Side-chain substitutions in a minibinder for a bacterial S1 domain

The starting design was a helical minibinder of 93 residues, set against the S1 RNA-binding domain of a bacterial transcription accessory protein. All structures and binding effects described here are computed predictions, not measurements.

Target: MEELFKRLEISSLDEAAQAKLKAVETASLAAELGLGEETLKDIIADLLKPGRDLRDSFDAPVLRQDVLDIKDLRIGQKLEGVVRNVVDFGAFVDIGIHEDGLIHISKISKNFIKHPSQVLSVGDLVTVWVDKLDVEREKVNLSLIAPNESN

Starting design: SRYRVLRKVRELREAILRGASDEEIERRLRELLEELAEYYGIDVEVNDDVVRRLFEILKRNAEAFRYFDDEEEVLELVLYYYRMIAAELEQNQ

Folding the sequences together gives this model.
């Protein structure tokens, strides 16, 4: 919440702030904030309700990552997640959807590693990118290696 | 051909998921490694020790093949483990 207001240059929920909230490009800003687009849309919609107490909004939306929908994800999208399990073939990361995303061992580091636990521990907060989606099976493949932006 | 490599990858994955015999899985793995050496020009040493070690890793991690349903990702996993085994064998010499 505070990061959202900081990025939009909002110090109070007045008429100018409401205009800024209505004009937000939710996909881009959600990626910057490490949120799902549907989560950000819900936050903005809640902030725009008449008579809404701003403190209620500050207490809830970020903590409800389990309400994100895989349909909101896009290939290459940057997310924040929490490592939930580390196995020989990769790591499972909670990114706020129903099922954990999976990082393939080859997508953990540019350097060769013998086991994902050399880099990751359960509970780590990590920045990841969506590598592959299978919406019907609710499966998301993730990468710790940023997409090549130099080309 | 690339299609032959990817077909052998798919067949290996399917054999692992259906719980095929150790003999069948190891045979399919050996065939895949031989195809890789031939098609990609990869310096893949196909011997009994490498095949057996790789088979044991894949068997221990059979669940991976439910999560990686793209033949290229499965191939990438097989090659990743092969490099792990090769590095270990070089260190022990």
């Amino acid at each position: 919440m505070e990061e959202l207001f900081k990025r939009l240059e909002i110090s109070s929920l007045d008429e100018a702030a409401q205009a800024k909230l209505k004009a937000v490009e939710t996909a881009s800003l959600a990626a910057e904030l490490g949120l799902g687009e549907e989560t950000l849309k819900d936050i903005i919609a809640d902030l725009l309700k008449p008579g809404r107490d701003l403190r209620d909004s500050f207490d809830a939306p970020v903590l409800r990552q389990d309400v994100l929908d895989i349909k909101d994800l896009r290939i290459g999208q940057k997310l924040e997640g929490v490592v939930r399990n580390v196995v020989d073939f990769g790591a499972f990361v909670d990114i706020g959807i129903h099922e954990d995303g999976l990082i393939h061992i080859s997508k953990i580091s540019k350097n060769f590693i013998k086991h994902p636990s050399q880099v990751l521990s359960v509970g780590d907060l990590v920045t990841v990118w969506v590598d592959k989606l299978d919406v019907e099976r609710e499966k998301v493949n993730l990468s710790l290696i940023a997409p090549n932006e130099s080309n | 051909s690339r299609y032959r490599v990817l077909r052998k990858v798919r067949e290996l994955r399917e054999a692992i998921l259906r719980g095929a015999s150790d003999e069948e899985i190891e045979r399919r793995l050996r065939e895949l490694l031989e195809e890789l050496a031939e098609y990609y020009g990869i310096d893949v040493e196909v011997n009994d020790d490498v095949v057996r070690r790789l088979f044991e890793i894949l068997k221990r991690n059979a669940e991976a093949f439910r999560y990686f349903d793209d033949e290229e990702e499965v191939l990438e996993l097989v090659l990743y483990y092969y490099r792990m085994i090769a590095a270990e064998l070089e260190q022990n010499q």

The binder lay on the target with helices 3 and 4 and their connecting loop. Its Y67, F68 and L77 gathered around target F89, its Y80 and M84 rested on target F112, and its acidic residues paired with target K132 and R137. Below, substituted residues belong to the binder and their contact partners to the target. The parent sequence is the best design up to that point.

1. I57→Y + E63→P + E71→L changed three residues in helices 3 and 4 that had no steady target contact. The design underperformed the starting sequence in silico. The new side chains made no lasting contacts either, and binder N61 lost its hydrogen bond to target D88, perhaps an indirect effect.

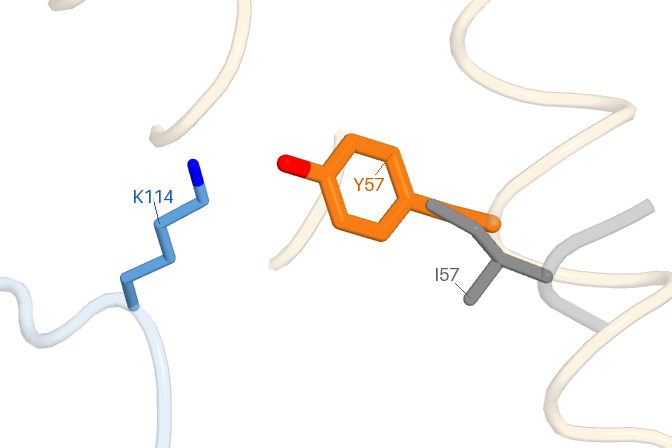
I57→Y near target K114, with the old side chain gray, the new one orange and target residues blue. Each close-up shows one of several predicted models, with close polar atoms joined by dashes; a bond that most other predictions lack is treated as absent in the text.

2. E73→S + L77→N + Y81→W altered helix 4, where E73 engaged target H104, K132 and N141, L77 packed against F89 and H104, and Y81 hydrogen-bonded to the D88 backbone. By the model, binding became less likely. S73 only hydrogen-bonded to K132, N77 kept H104 but left F89, and W81 lay against F89 and I105. The lost hydrogen bonds and a polar group beside the aromatic patch may both have been costly.

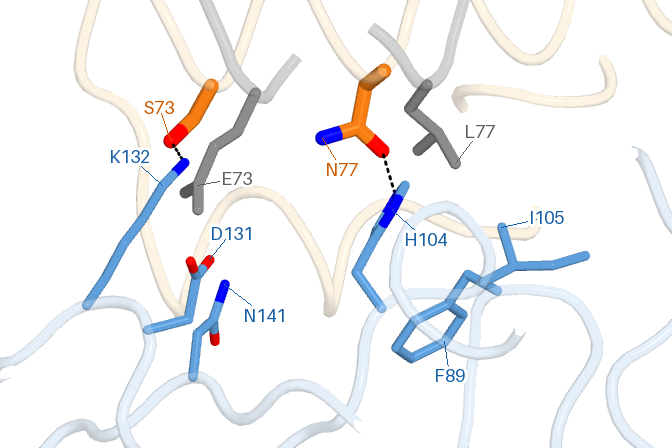
E73→S and L77→N with target F89, H104, K132 and N141.

3. N61→E + D69→S + Y81→H replaced two hydrogen-bond partners of target D88 and, at D69, a salt bridge to R137. This design underperformed the parent sequence in silico. S69 held R137 only through a backbone hydrogen bond, two salt bridges to K132 disappeared, and E61 sat against the like-charged D88, suggesting poorer charge matching.

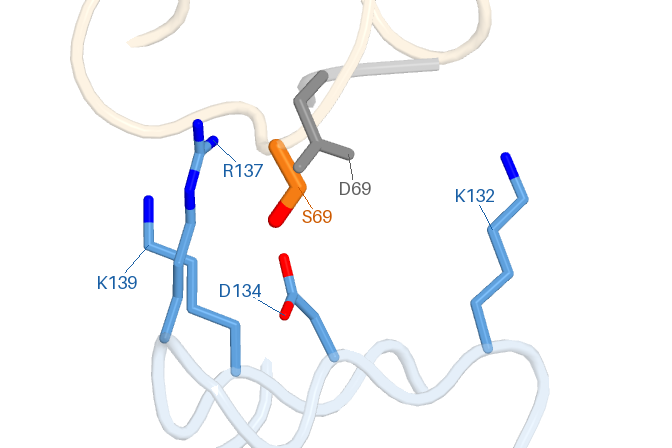
D69→S with target K132, D134, R137 and K139.

4. R60→V + E73→M + Y81→F removed the R60 salt bridge to target D88, the E73 carboxylate facing K132 and N141, and the Y81 hydroxyl facing D88. The result was less likely to bind, by the model. M73 packed against H104 and N141, while V60 and F81 merely grazed the target. Nonpolar contact apparently did not repay the lost polar pairings.

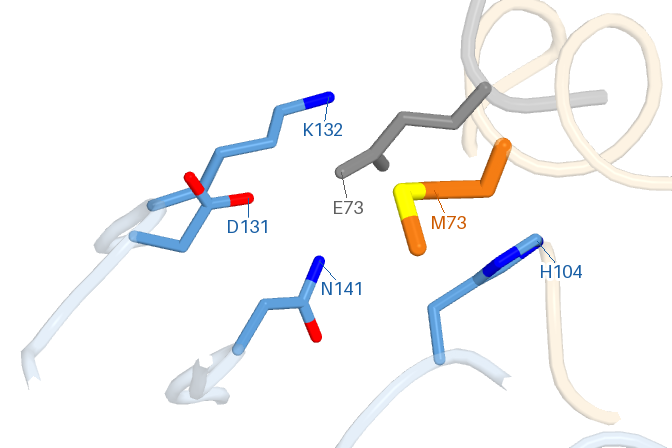
E73→M with target H104, K132 and N141.

5. I57→Y + N61→A + E63→P changed two noncontacting residues and N61, which touched target F89 and hydrogen-bonded to D88. In silico the design outperformed the parent sequence, and replaced it. All three new residues made only glancing contacts, binder A87 gained packing on target F112, and the K132 salt bridge passed from binder D70 and E73 to E76. Comparison with design 1 suggested that A61, keeping E71, or both made the difference.

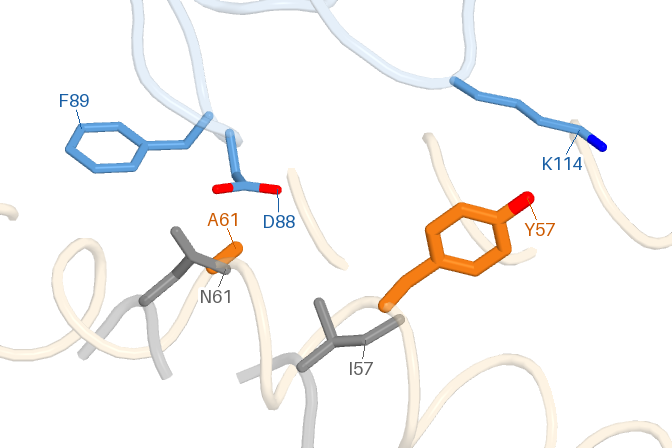
N61→A and I57→Y with target D88, F89 and K114.

6. L36→M + Y57→I + L75→A changed two leucines without target contacts and the tyrosine that brushed K114. The model rated binding less likely. None of the new residues held a steady contact, although binder Y81 regained its bond to target D88. The contacts did not explain the decline; poorer packing within the binder was one possibility.

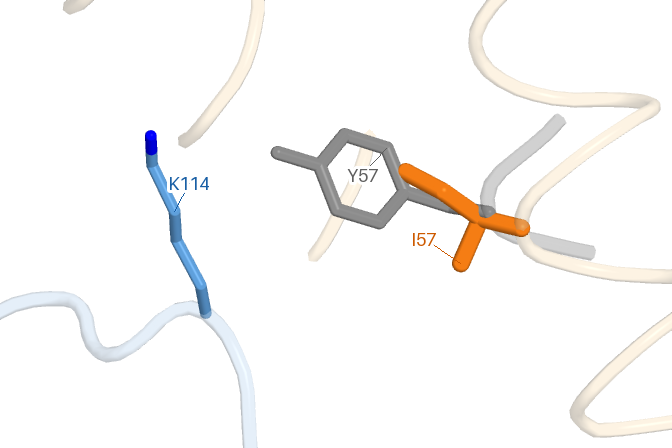
Y57→I near target K114.

7. E73→D shortened a side chain at a position that hydrogen-bonded to target N141 and, through the backbone, to H104. The design outperformed in silico and became the parent sequence. D73 kept both bonds and added a salt bridge to K132, which also paired with binder D70 again instead of E76. The shorter side chain probably placed its charge better, and here the credit belonged to a single substitution.

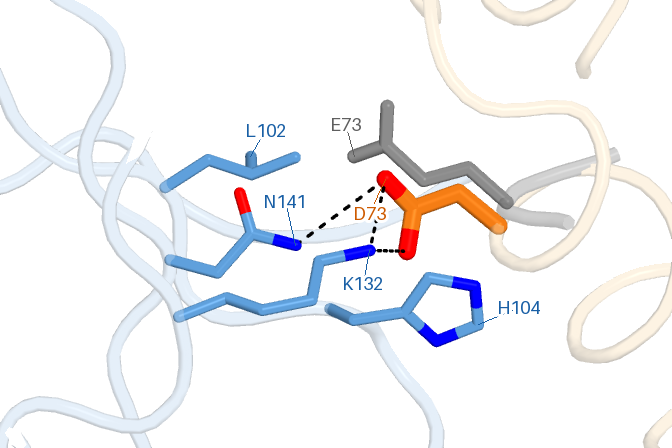
E73→D with target L102, H104, K132 and N141.

8. D49→E + E72→D + E90→A changed three acidic residues with no steady target contact. Binding was about as likely as before, by the model, and the parent sequence was retained. The replacements also stayed clear of the target, consistent with tolerant surface positions.

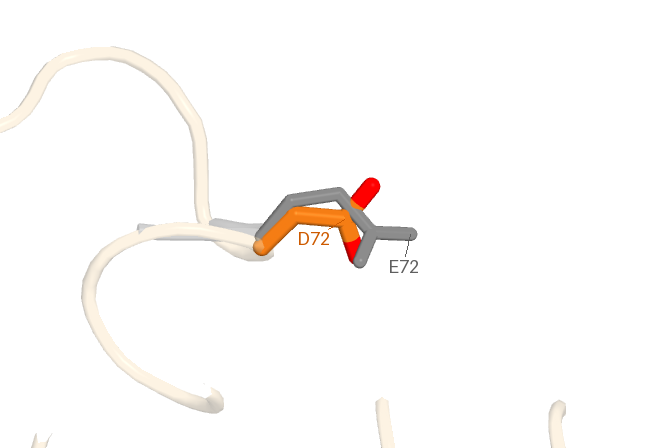
E72→D, with no target residue close enough to be drawn.

9. D69→E + D73→E + Y80→E lengthened the aspartates paired with target R137, K139 and K132, and removed a tyrosine that packed on I105, S106 and F112 and hydrogen-bonded to the I113 backbone. The design underperformed badly in silico. No reliable pose emerged. Putting a charge on a largely nonpolar patch was a plausible cause, along with undoing design 7.

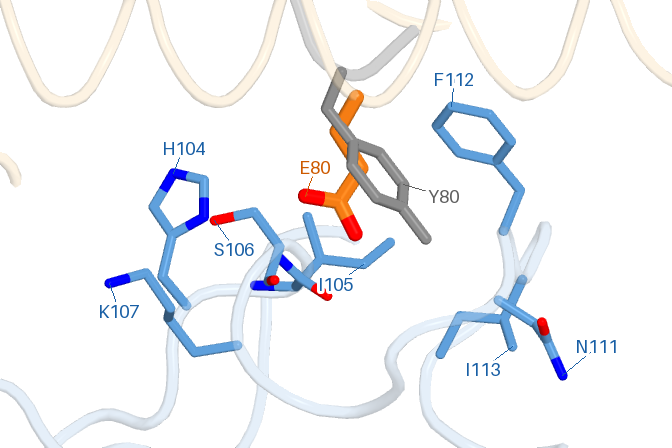
Y80→E laid onto the earlier design's pose, with target I105, S106, F112 and I113.

10. Y39→E + L54→V + L89→I changed noncontacting residues in helices 2, 3 and 4. This combination was more likely to bind, by the model, and became the parent sequence. The new residues remained off the interface, but binder Y57 now packed against target K114. A small adjustment within the helical bundle may have been responsible.

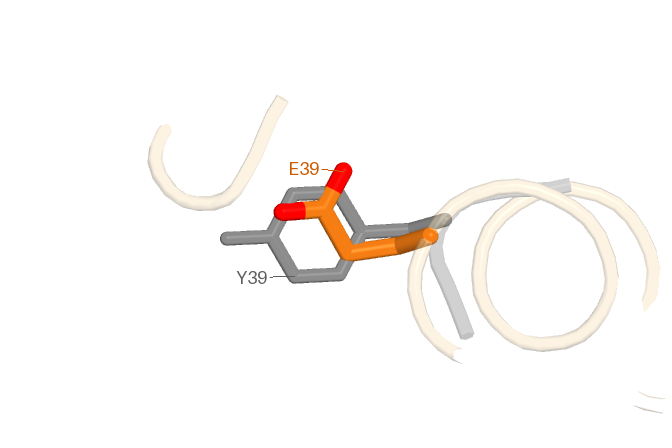
Y39→E, with no target residue near enough to be shown.

11. Y80→W + Y81→R + E88→D changed the tyrosine on target F112 and two residues that only brushed target D88 and K114. In silico it fell far below the parent sequence. W80 kept the tyrosine's contacts, R81 made none, and binder D88 formed a salt bridge with K114. However, the pose shifted and binder Y67 left target F89 and L102, a loss that may have outweighed the new ion pair.

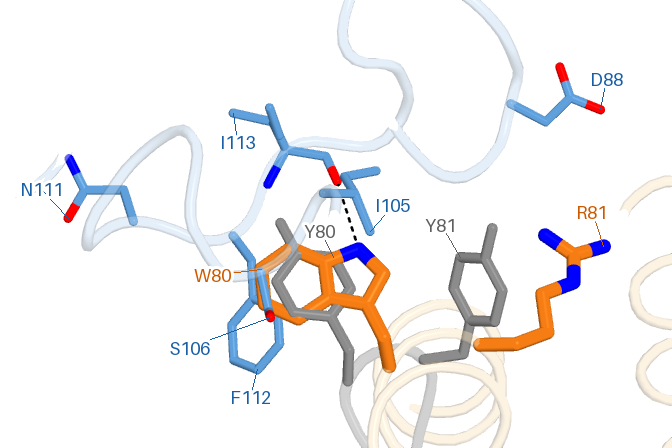
Y80→W and Y81→R with target D88, I105, F112 and I113.

12. L77→F + R83→F + A87→D replaced the leucine on target F89 and H104 and two residues on F112. By the model, binding became much less likely. The new residues touched the same partners, so the contacts offered no explanation. Crowding at position 77 or a carboxylate against the F112 ring could have contributed.

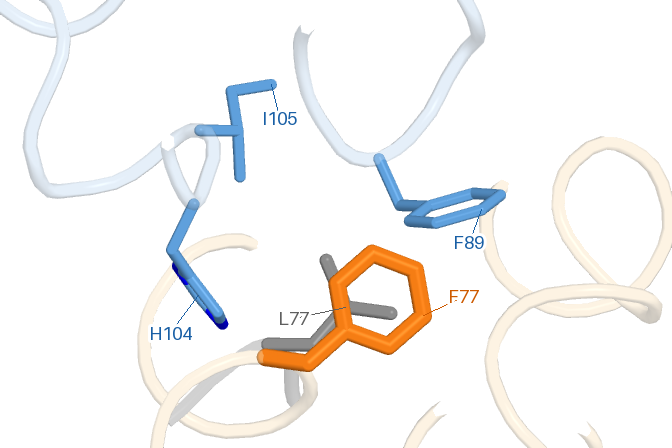
L77→F with target F89, H104 and I105.

13. A64→M + D69→V + Y80→R changed residues that lay on target F89, paired with R137 and K139, and packed on F112, respectively. The design underperformed by a wide margin in silico. M64 and V69 reached more target residues in a shifted pose, and R80 kept most of the tyrosine's contacts. But both D69 salt bridges were gone and binder R13 approached target R137, so charge mismatch probably contributed.

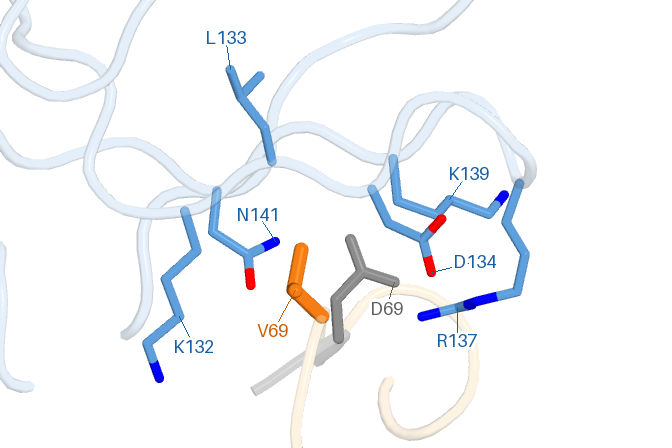
D69→V with target K132, D134, R137 and K139, the old binder laid onto the new pose.

14. Y67→W + E76→Y + L77→I altered the tyrosine spanning target F89, F92, L102 and K139, and two residues against H104. The model made this design far less likely to bind and gave it no dependable pose. Larger rings and a β-branched side chain may have fitted this closely packed surface poorly.

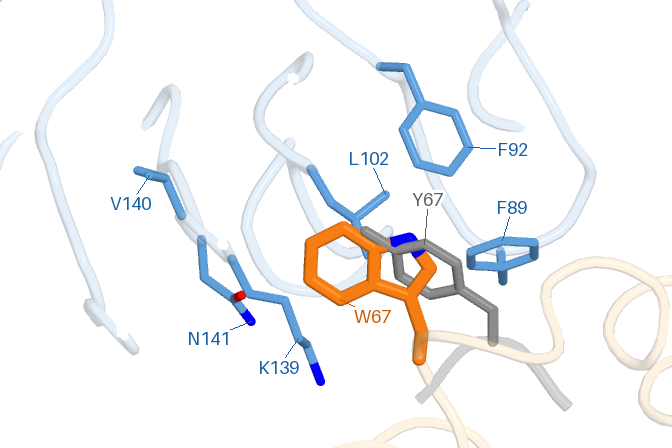
Y67→W with target F89, F92, L102 and K139.

15. F68→W + L77→R + Y80→D replaced two residues covering target F89 and H104, together with the tyrosine on F112. It underperformed severely in silico. The binder could not be placed with confidence, plausibly because each of the two hydrophobic patches now faced a charge.

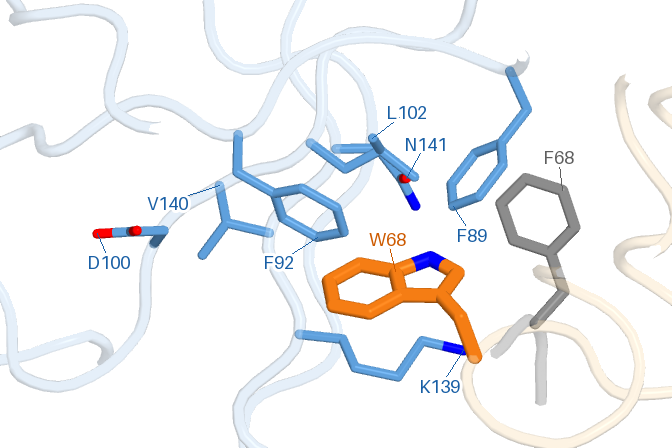
F68→W with target F89, F92 and L102.

16. Y67→L + Y80→W + E88→W changed the tyrosines on target F89 and F112 and a glutamate at the edge of K114. Binding was far less likely, by the model. The pose was too uncertain to assign contacts; reshaping both aromatic anchors at once may have spoiled the fit.

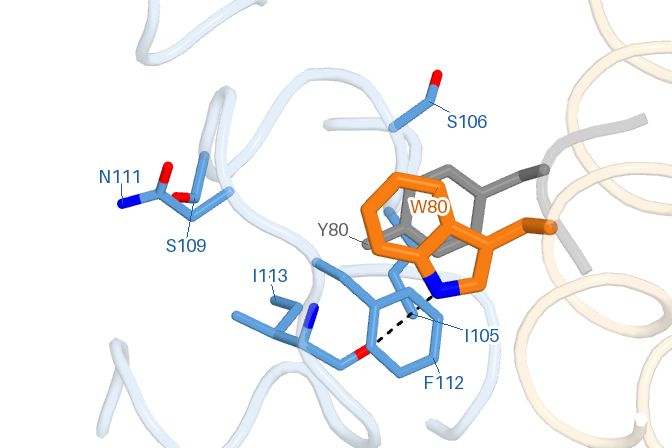
Y80→W with target I105, S106, F112 and I113.

17. D73→P + Y80→Q + Y81→H replaced the aspartate bonded to target H104, K132 and N141, the tyrosine on F112, and a tyrosine grazing D88. The design greatly underperformed the parent sequence in silico, and no trustworthy pose was found. Proline lacks both a carboxylate and a backbone NH, and glutamine lacks a ring, so two attachment points were probably compromised.

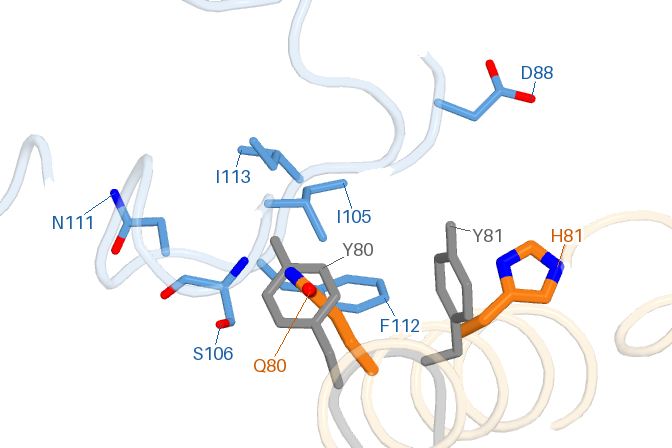
Y80→Q and Y81→H with target D88, I105, F112 and I113.

The best overall was design 10, carrying Y39→E + L54→V + I57→Y + N61→A + E63→P + E73→D + L89→I. By the model it was far more likely to bind than the starting design, and its interface was predicted with confidence.

Final design: SRYRVLRKVRELREAILRGASDEEIERRLRELLEELAEEYGIDVEVNDDVVRRVFEYLKRAAPAFRYFDDEEDVLELVLYYYRMIAAEIEQNQ

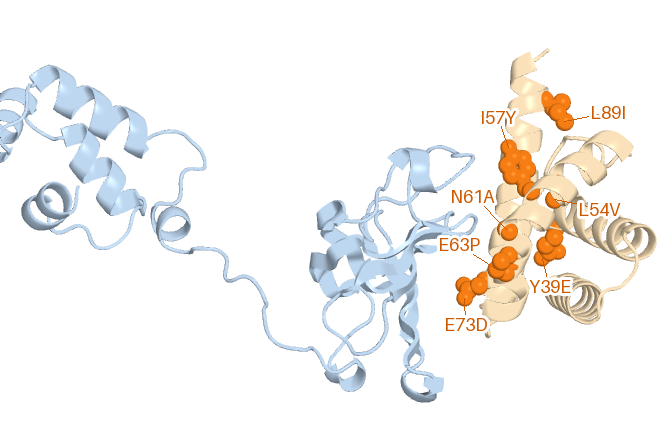
The final complex, with the target pale blue, the binder pale orange and side chains that differ from the start as orange spheres.

The predictions favored a binder that covered two hydrophobic patches and supplied acids to the target's basic residues. Binder Y67, F68 and L77, supported by the small A64, covered the patch around target F89, L102 and H104. Binder Y80, with R83, M84 and A87, covered target F112, and also hydrogen-bonded to the I113 backbone. Short carboxylates suited binder positions 69, facing target R137 and K139, and 70 and 73, facing K132; aspartate at 73 was the only preference isolated by a single substitution.

The predictions disfavored removing those acids, placing charges on the hydrophobic patches, or enlarging the side chains packed there. Every design that replaced Y80 fared far worse, although each also carried other substitutions. Additional contacts were no guarantee of a better prediction, and the gains all came with the hydrophobic anchors left intact.